Mutating a nanobody against ribosomal protein uL22

The target is large ribosomal subunit protein uL22: METKAKLKYARISPRKVRRVTDVIKGKKAGDAMINLEFLPHRGSKIVAKILKSAMANAEQKKVADPESMKVSGVFVDQGPTMKRMKPRAMGRADTIRKRSSHITVILEE

The starting binder is a nanobody (VHH): QVQLVETGGGLVQPGGSLRLSCTASGFISRYDPRTWYRQAPGKQRELVAVITYSGSSTNYTDSVRGRFTISRDNTKNMVYLQMNSLKPEDTAVYYCNVRFSESWGQGTQVTVSS

The predicted pose of the binder on its target:
Amino acid sequence: METKAKLKYARISPRKVRRVTDVIKGKKAGDAMINLEFLPHRGSKIVAKILKSAMANAEQKKVADPESMKVSGVFVDQGPTMKRMKPRAMGRADTIRKRSSHITVILEE
Amino acid sequence: QVQLVETGGGLVQPGGSLRLSCTASGFISRYDPRTWYRQAPGKQRELVAVITYSGSSTNYTDSVRGRFTISRDNTKNMVYLQMNSLKPEDTAVYYCNVRFSESWGQGTQVTVSS
């Protein structure tokens, strides 16, 4: 049995997400949730919500213990980068890049 | 909204034990872990212990590992923190919480002093 959850257009760069997702690959879903609680990164909350959704999807498919499933896949793809301009004195402007990510978590029993 | 009530705090001598209880009411997602935090005077609130819904996984901050045990009773919707071998450094207000909740109870004071 395999289940997944995906979040598109997460407002976080792929590099920052991978700091978090590398910690959970191959672990039981319950253990992964515990580990995410102790990580002090904004990406931990994002990934935890996706992992929670994957466990809820497994429950809908009648998996008896979603927390015992293995995190068999975590994929982080680059989403769109938005450019923003901030005005500066003397007619100059700064370019600000807002990166995004598409994040997929796969659970398998 | 989640409502959280902590009980069981008190004054205890170094080396002593206390058992904290957390009653939660309102909606709680099954897969959000339950946590204990603590806040000493002048310090930021810190994560102490965490437990999954099934109870199969737990973890602790290093300073309490081996001395504190988190547990839960899903039939009573209760979460507990057994604190053994208490040290003056454990003096704090203890809070239970649920991941992503921004609501906090009043906490329960634990004071470890001679």

The site is mostly helical. Target residues Met33, Ile34, Leu36 and Phe38 form one hydrophobic patch, and Met55, Ala56 and Pro66 another. Around them lie the target's acidic Asp31, Glu37, Glu59 and Glu67 and its basic Lys45 and Lys52. Numbering runs sequentially along each chain and follows no antibody scheme. All structures and outcomes here come from computation, not experiment.

Q: Is the Y31F mutant expected to keep, gain or lose binding relative to the starting design?

A: It is predicted to keep it. In CDR1, Tyr31 lies against target Met55 and Pro66 and hydrogen-bonds to Glu59. Phenylalanine gives up that bond and the contacts with target Lys52 and Glu67, but stays on the patch and adds Ala56. The hydroxyl seems dispensable, and the starting design stays.

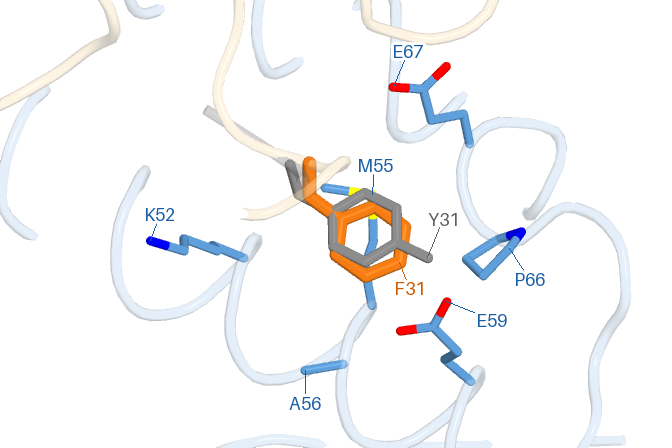
Y31F, with the old side chain in gray, the new one in orange and target residues, including Met55, Glu59 and Pro66, in blue. Throughout, dashed lines are the polar contacts of just the one model drawn; the discussion ignores those that don't recur across predictions.

Q: Which binds more strongly, the D32E mutant or the starting design?

A: The mutant is predicted to be stronger. Either acid at this CDR1 position forms a salt bridge with target Lys52, but with glutamate, binder Ser29 also hydrogen-bonds to that lysine. The longer side chain may hold Lys52 where both partners can reach it. D32E is carried forward.

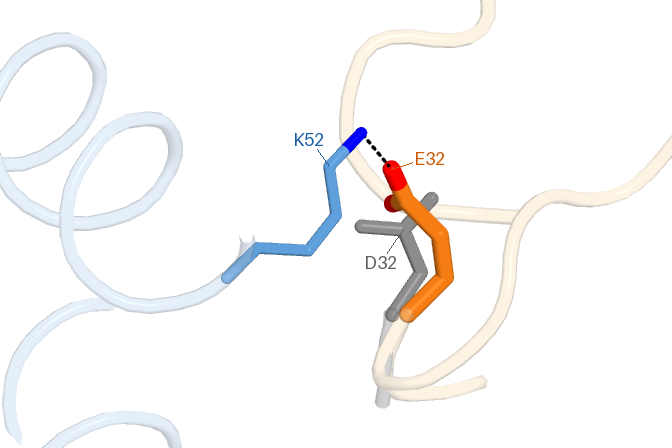
D32E beside target Lys52.

Q: Would P33Y+S57R+T58Y hurt how the best design so far sticks to the target?

A: Yes, it is predicted to hurt. In CDR1, Tyr33 keeps proline's contact with target Met33 and adds Ile34. In CDR2, Arg57 trades a hydrogen bond to target Asp31 for salt bridges with Asp31 and Glu67, while position 58 still only grazes Ile34. However, binder Tyr31 and Tyr53 lose their hold on target Glu67, and binder Thr52 leaves target Gly30. The added bulk may displace these neighbours, though no single mutation can be blamed. All three are dropped.

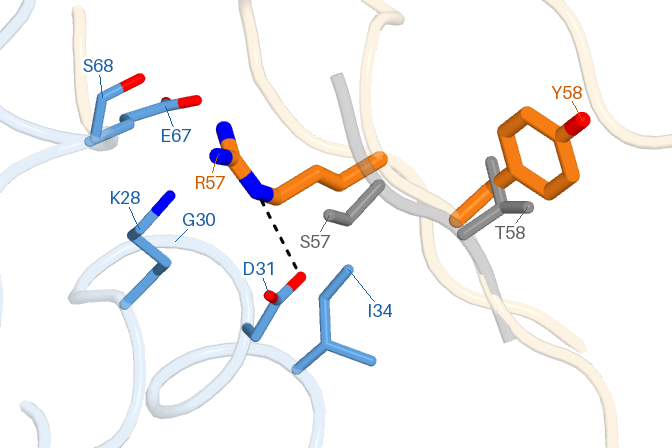
S57R and T58Y near target Gly30, Asp31, Ile34 and Glu67.

Q: Is Y31F+T52S+R99Q a worse binder than the best design so far?

A: No, it is predicted to bind better. Phe31 keeps the hydrophobic patch without the hydrogen bond to target Glu59. In CDR2, Ser52 gives up threonine's contact with target Ile34 and hydrogen-bonds to Glu67. In CDR3, Gln99 replaces arginine's salt bridge to target Glu37 with a hydrogen bond to the Met33 backbone, and neighbouring binder Phe100 gains contact with target Leu36. Y31F alone is neutral, which points toward the other two or the combination. All three are carried forward.

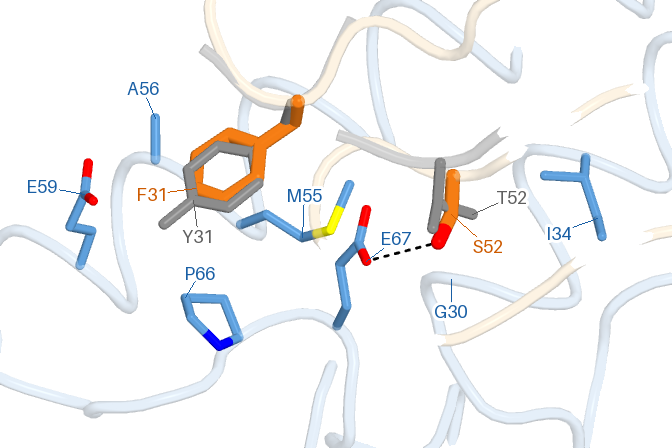
Y31F and T52S with target Gly30, Ile34, Met55, Glu59, Pro66 and Glu67.

Q: Should Q99I keep, gain or lose binding?

A: It is expected to lose binding against the best design so far. Isoleucine rests against target Glu37, but its side chain cannot make glutamine's hydrogen bond to the target's Met33 backbone. A nonpolar contact with an acid is probably a poor exchange for that bond, and Gln99 stays.

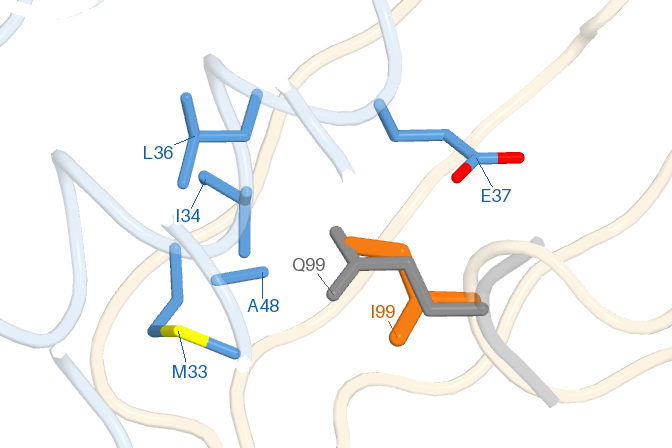
Q99I near target Met33, Leu36 and Glu37.

Q: How does S52D rank against the best design so far?

A: The two are predicted to be equivalent. Aspartate loses serine's hydrogen bond to target Glu67 and brings a like charge close to it. New contacts elsewhere, including a backbone hydrogen bond from binder Phe100 to target Glu37, may offset the cost. Ser52 stays.

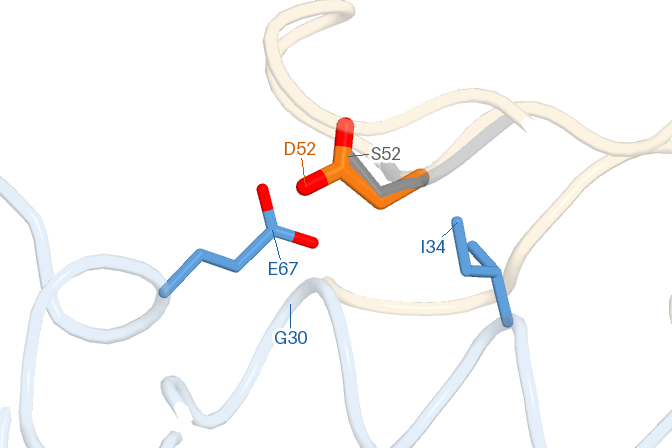
S52D with target Gly30, Ile34 and Glu67.

Q: Would R30D weaken the binder's hold?

A: No real effect is predicted. In CDR1, Arg30 forms a salt bridge with target Glu59, and aspartate turns this into a meeting of like charges. The contacts alone do not explain why that is tolerated, though water may screen the pair. Arg30 stays.

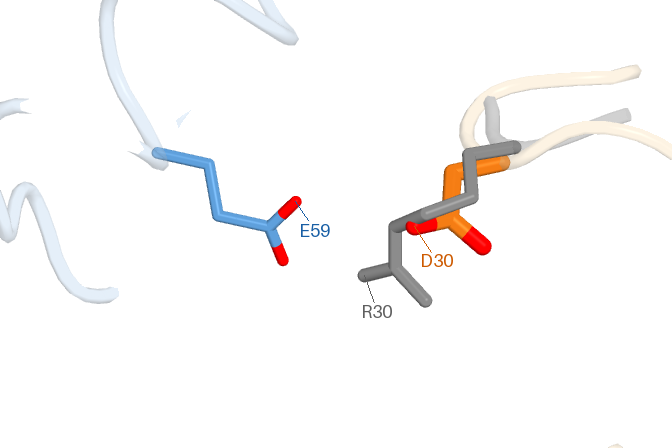
R30D beside target Glu59.

Q: Is the binder worse after S52N?

A: No, its modelled binding is about the same. Asparagine keeps serine's contact with target Gly30 and its hydrogen bond to Glu67, so a somewhat larger polar group appears to do the same job. The mutation is not kept.

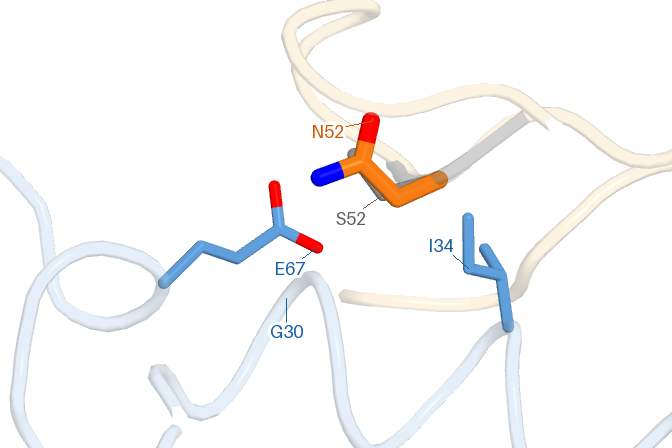
S52N with target Gly30, Ile34 and Glu67.

Q: Is V50D likely to keep, gain or lose binding?

A: A loss is predicted. In CDR2, Val50 sits against target Ile34 and Phe38, whereas aspartate reaches only Ile34. Besides losing the aromatic partner, it probably pays to shed water on a hydrophobic surface, with target Glu37 nearby. Val50 stays.

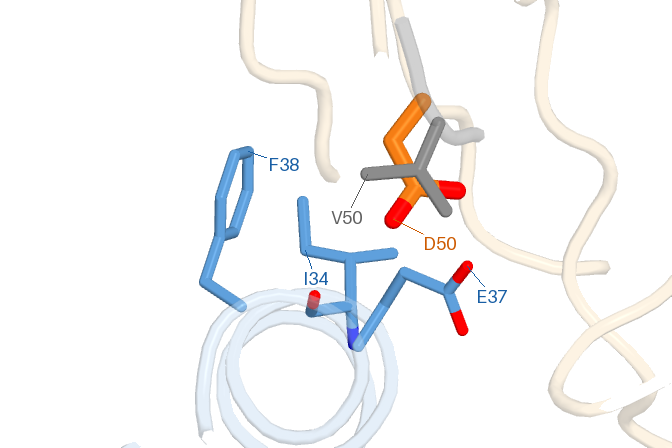
V50D near target Ile34, Glu37 and Phe38.

Q: Which binds more strongly, Y53F or the best design so far?

A: Neither, according to the prediction. This CDR2 residue hydrogen-bonds to target Glu67 through its backbone, which phenylalanine does too. The hydroxyl has no evident role at the interface, and Tyr53 stays.

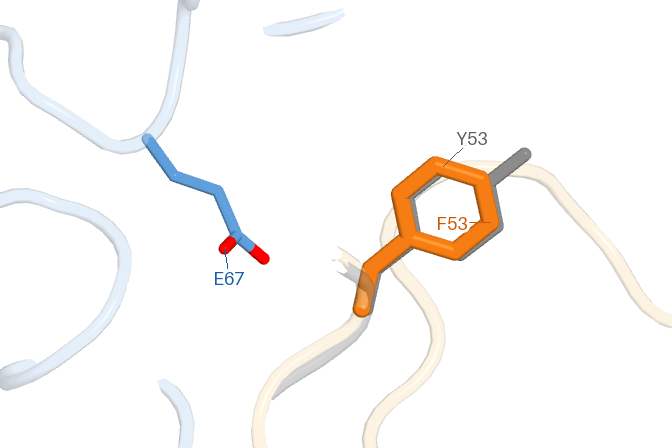
Y53F beside target Glu67.

Q: Would R30I hurt binding?

A: No, little change is expected. Isoleucine loses the salt bridge and only brushes target Lys52 and Glu59. Together with R30D, this suggests that the bridge contributes little. The mutation is set aside.

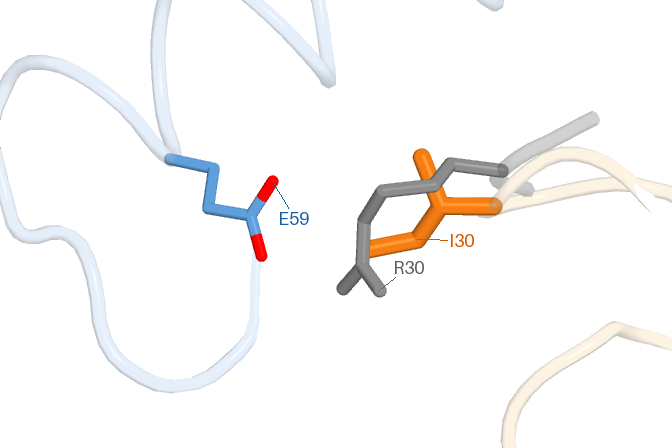
R30I beside target Glu59.

Q: Does S29K make a worse binder than the best design so far?

A: No, it is computed to bind about as well. In this design, Ser29 of CDR1 hardly reaches target Lys52, and the same is true of lysine. The added positive charge can presumably keep its distance. Ser29 stays.

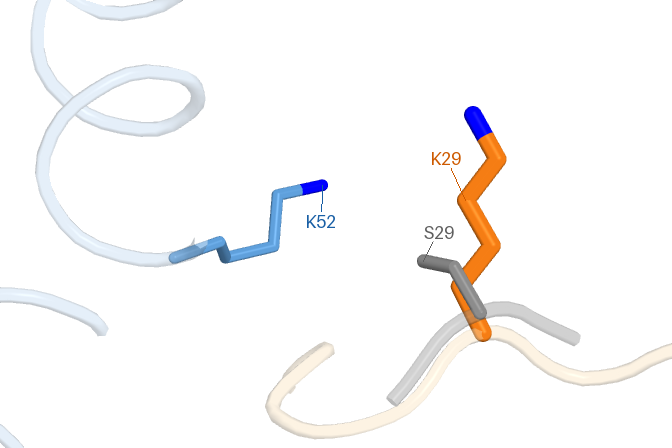
S29K beside target Lys52.

Q: Is R30S expected to keep, gain or lose binding?

A: It is expected to keep it. Serine gives up the salt bridge to target Glu59 and makes only glancing contact with Lys52. Acidic, hydrophobic and small polar residues all match arginine here, so binder position 30 looks permissive. Arg30 remains.

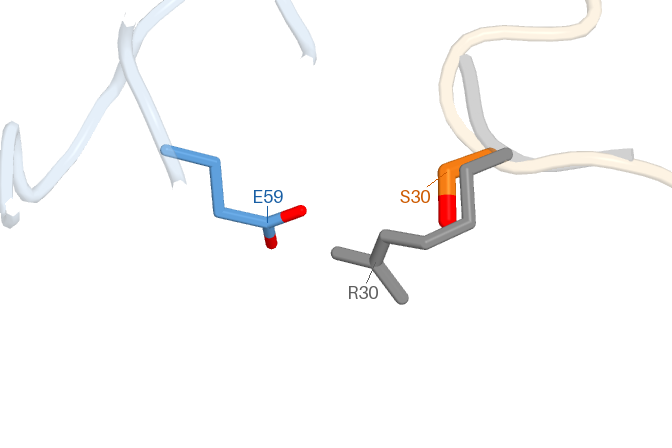
R30S beside target Glu59.

Q: How does S54A compare with the best design so far?

A: Their predicted binding is equivalent. In CDR2, Ser54 hydrogen-bonds to target Glu67 through both backbone and side chain. Alanine keeps the backbone bond, and binder Ser56 picks up a bond to Glu67, perhaps standing in for the lost hydroxyl. Ser54 stays.

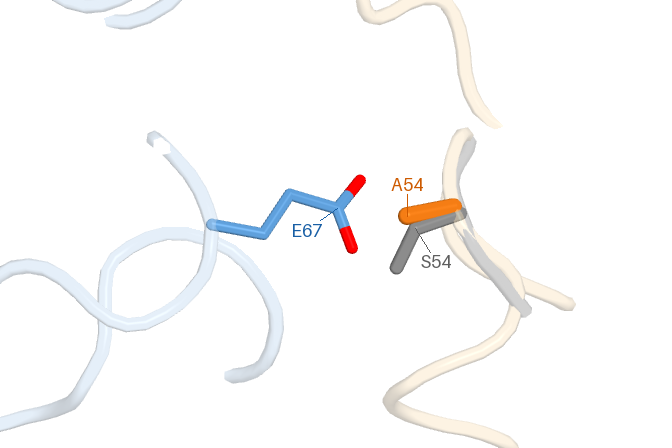
S54A beside target Glu67.

Q: Would E32T hurt how the binder sticks?

A: No, it is actually predicted to help. Threonine replaces the salt bridge to target Lys52 with a hydrogen bond. On either side, binder Phe31 gains contact with target Lys52, and binder Pro33 with target Ile34. Since glutamate improves on aspartate and threonine on glutamate, the fit of CDR1 around the lysine may matter more than a negative charge. E32T is carried forward.

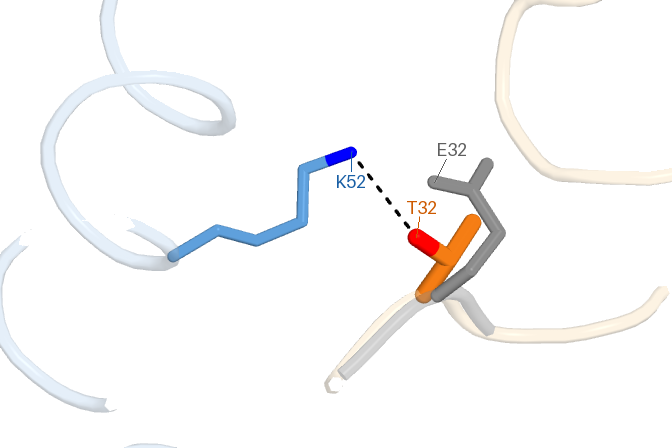
E32T beside target Lys52.

Q: Is F31A+S56Y+F100L a worse binder than the best design so far?

A: Yes, it is predicted to be far worse. Ala31 still touches target Lys52 and Met55 but loses Ala56, Glu59 and Pro66. In CDR3, Leu100 keeps target Ala48 and adds Lys49, but loses Leu36, Ser44 and Lys45. In CDR2, Ser56 only grazes target Glu67, and tyrosine finds no lasting contact. Removing two well-seated rings is the likely cause, although the three effects cannot be separated. None of these mutations is kept.

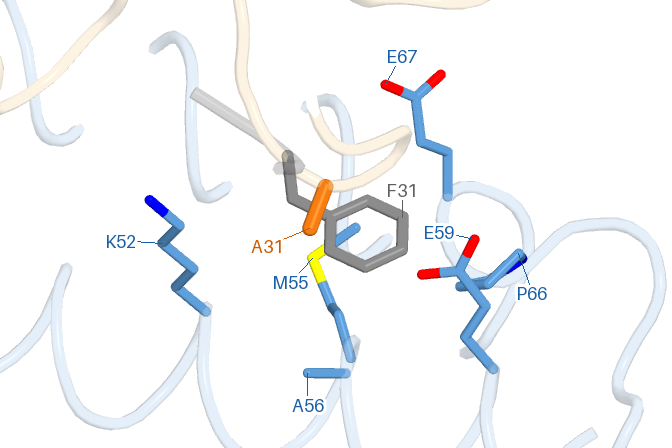
F31A with target Lys52, Met55, Ala56, Glu59 and Pro66.

Q: Should S52T keep, gain or lose binding?

A: It is predicted to keep it. Restoring threonine trades the hydrogen bond to target Glu67 for contacts with Gly30 and Ile34, and Ser52 stays. With this swap and Y31F each neutral alone, R99Q becomes the likeliest source of the gain from Y31F+T52S+R99Q, though it is not tested by itself.

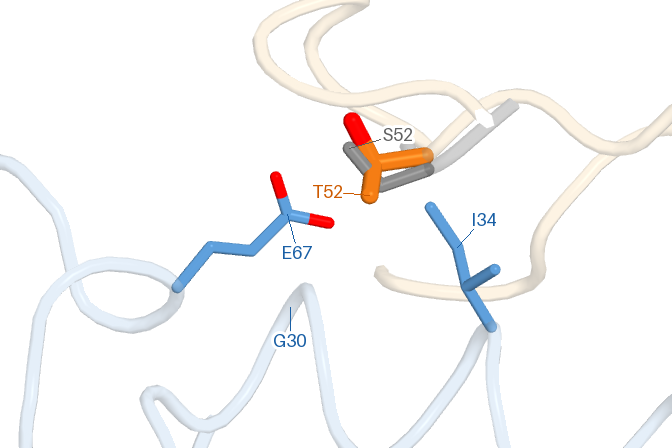
S52T with target Gly30, Ile34 and Glu67.

Q: Which is the stronger binder, T58S or the best design so far?

A: Neither is predicted to be stronger. Both side chains at this CDR2 position merely skim target Ile34, so threonine's methyl group seems to add little. Binder Ser57 loses its contact with that isoleucine at no apparent cost. Thr58 stays.

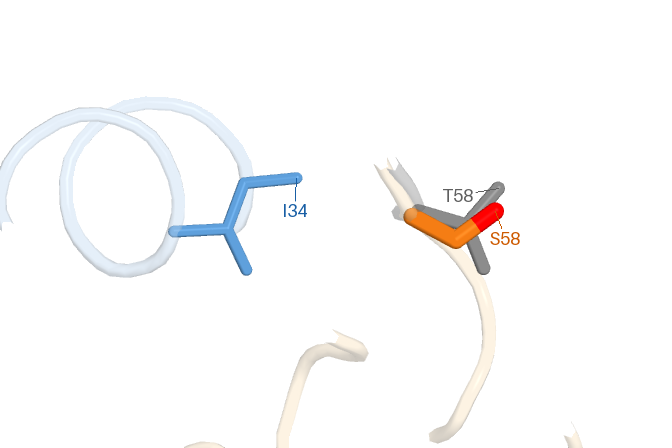
T58S beside target Ile34.

The best design overall carries Y31F+D32T+T52S+R99Q relative to the start. It is predicted to bind far better than the starting design, and its interface is modelled with confidence.

Its sequence is: QVQLVETGGGLVQPGGSLRLSCTASGFISRFTPRTWYRQAPGKQRELVAVISYSGSSTNYTDSVRGRFTISRDNTKNMVYLQMNSLKPEDTAVYYCNVQFSESWGQGTQVTVSS

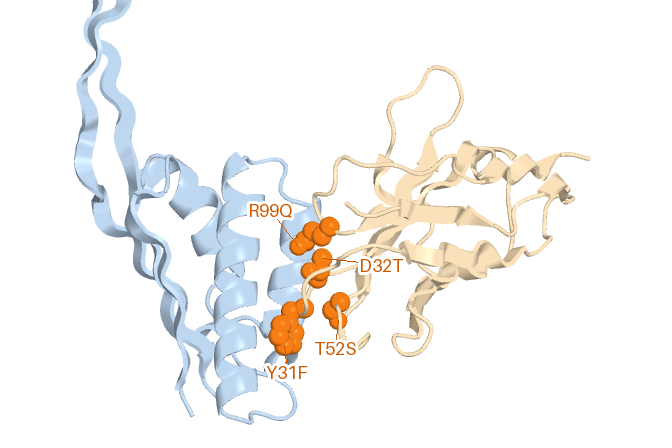
The final complex, with the target in pale blue, the binder in pale orange and the side chains that differ from the start as orange spheres.

Q: What does this target want from a binder?

A: The predictions favor hydrophobic cover with well-placed neutral hydrogen bonds. They point to an aromatic ring at binder position 31, over target Met55, Ala56 and Pro66, and another at 100, against target Leu36, Lys45 and Ala48, though these rings are only removed together. Binder position 50 suits a nonpolar residue such as valine on target Ile34 and Phe38. Among the residues tried, threonine does best at binder position 32, bonding to target Lys52, and glutamine appears best at 99, bonding to the target's Met33 backbone. CDR2 holds target Glu67 partly through its backbone, and the single mutations tried at binder positions 29, 30, 52, 53, 54 and 58 make little predicted difference.

The predictions argue against an acid at binder position 50, isoleucine at 99, stripping both aromatic rings, and adding bulk at 33, 57 and 58 together. They also give little reason to pursue salt bridges for their own sake, despite the charges around this site.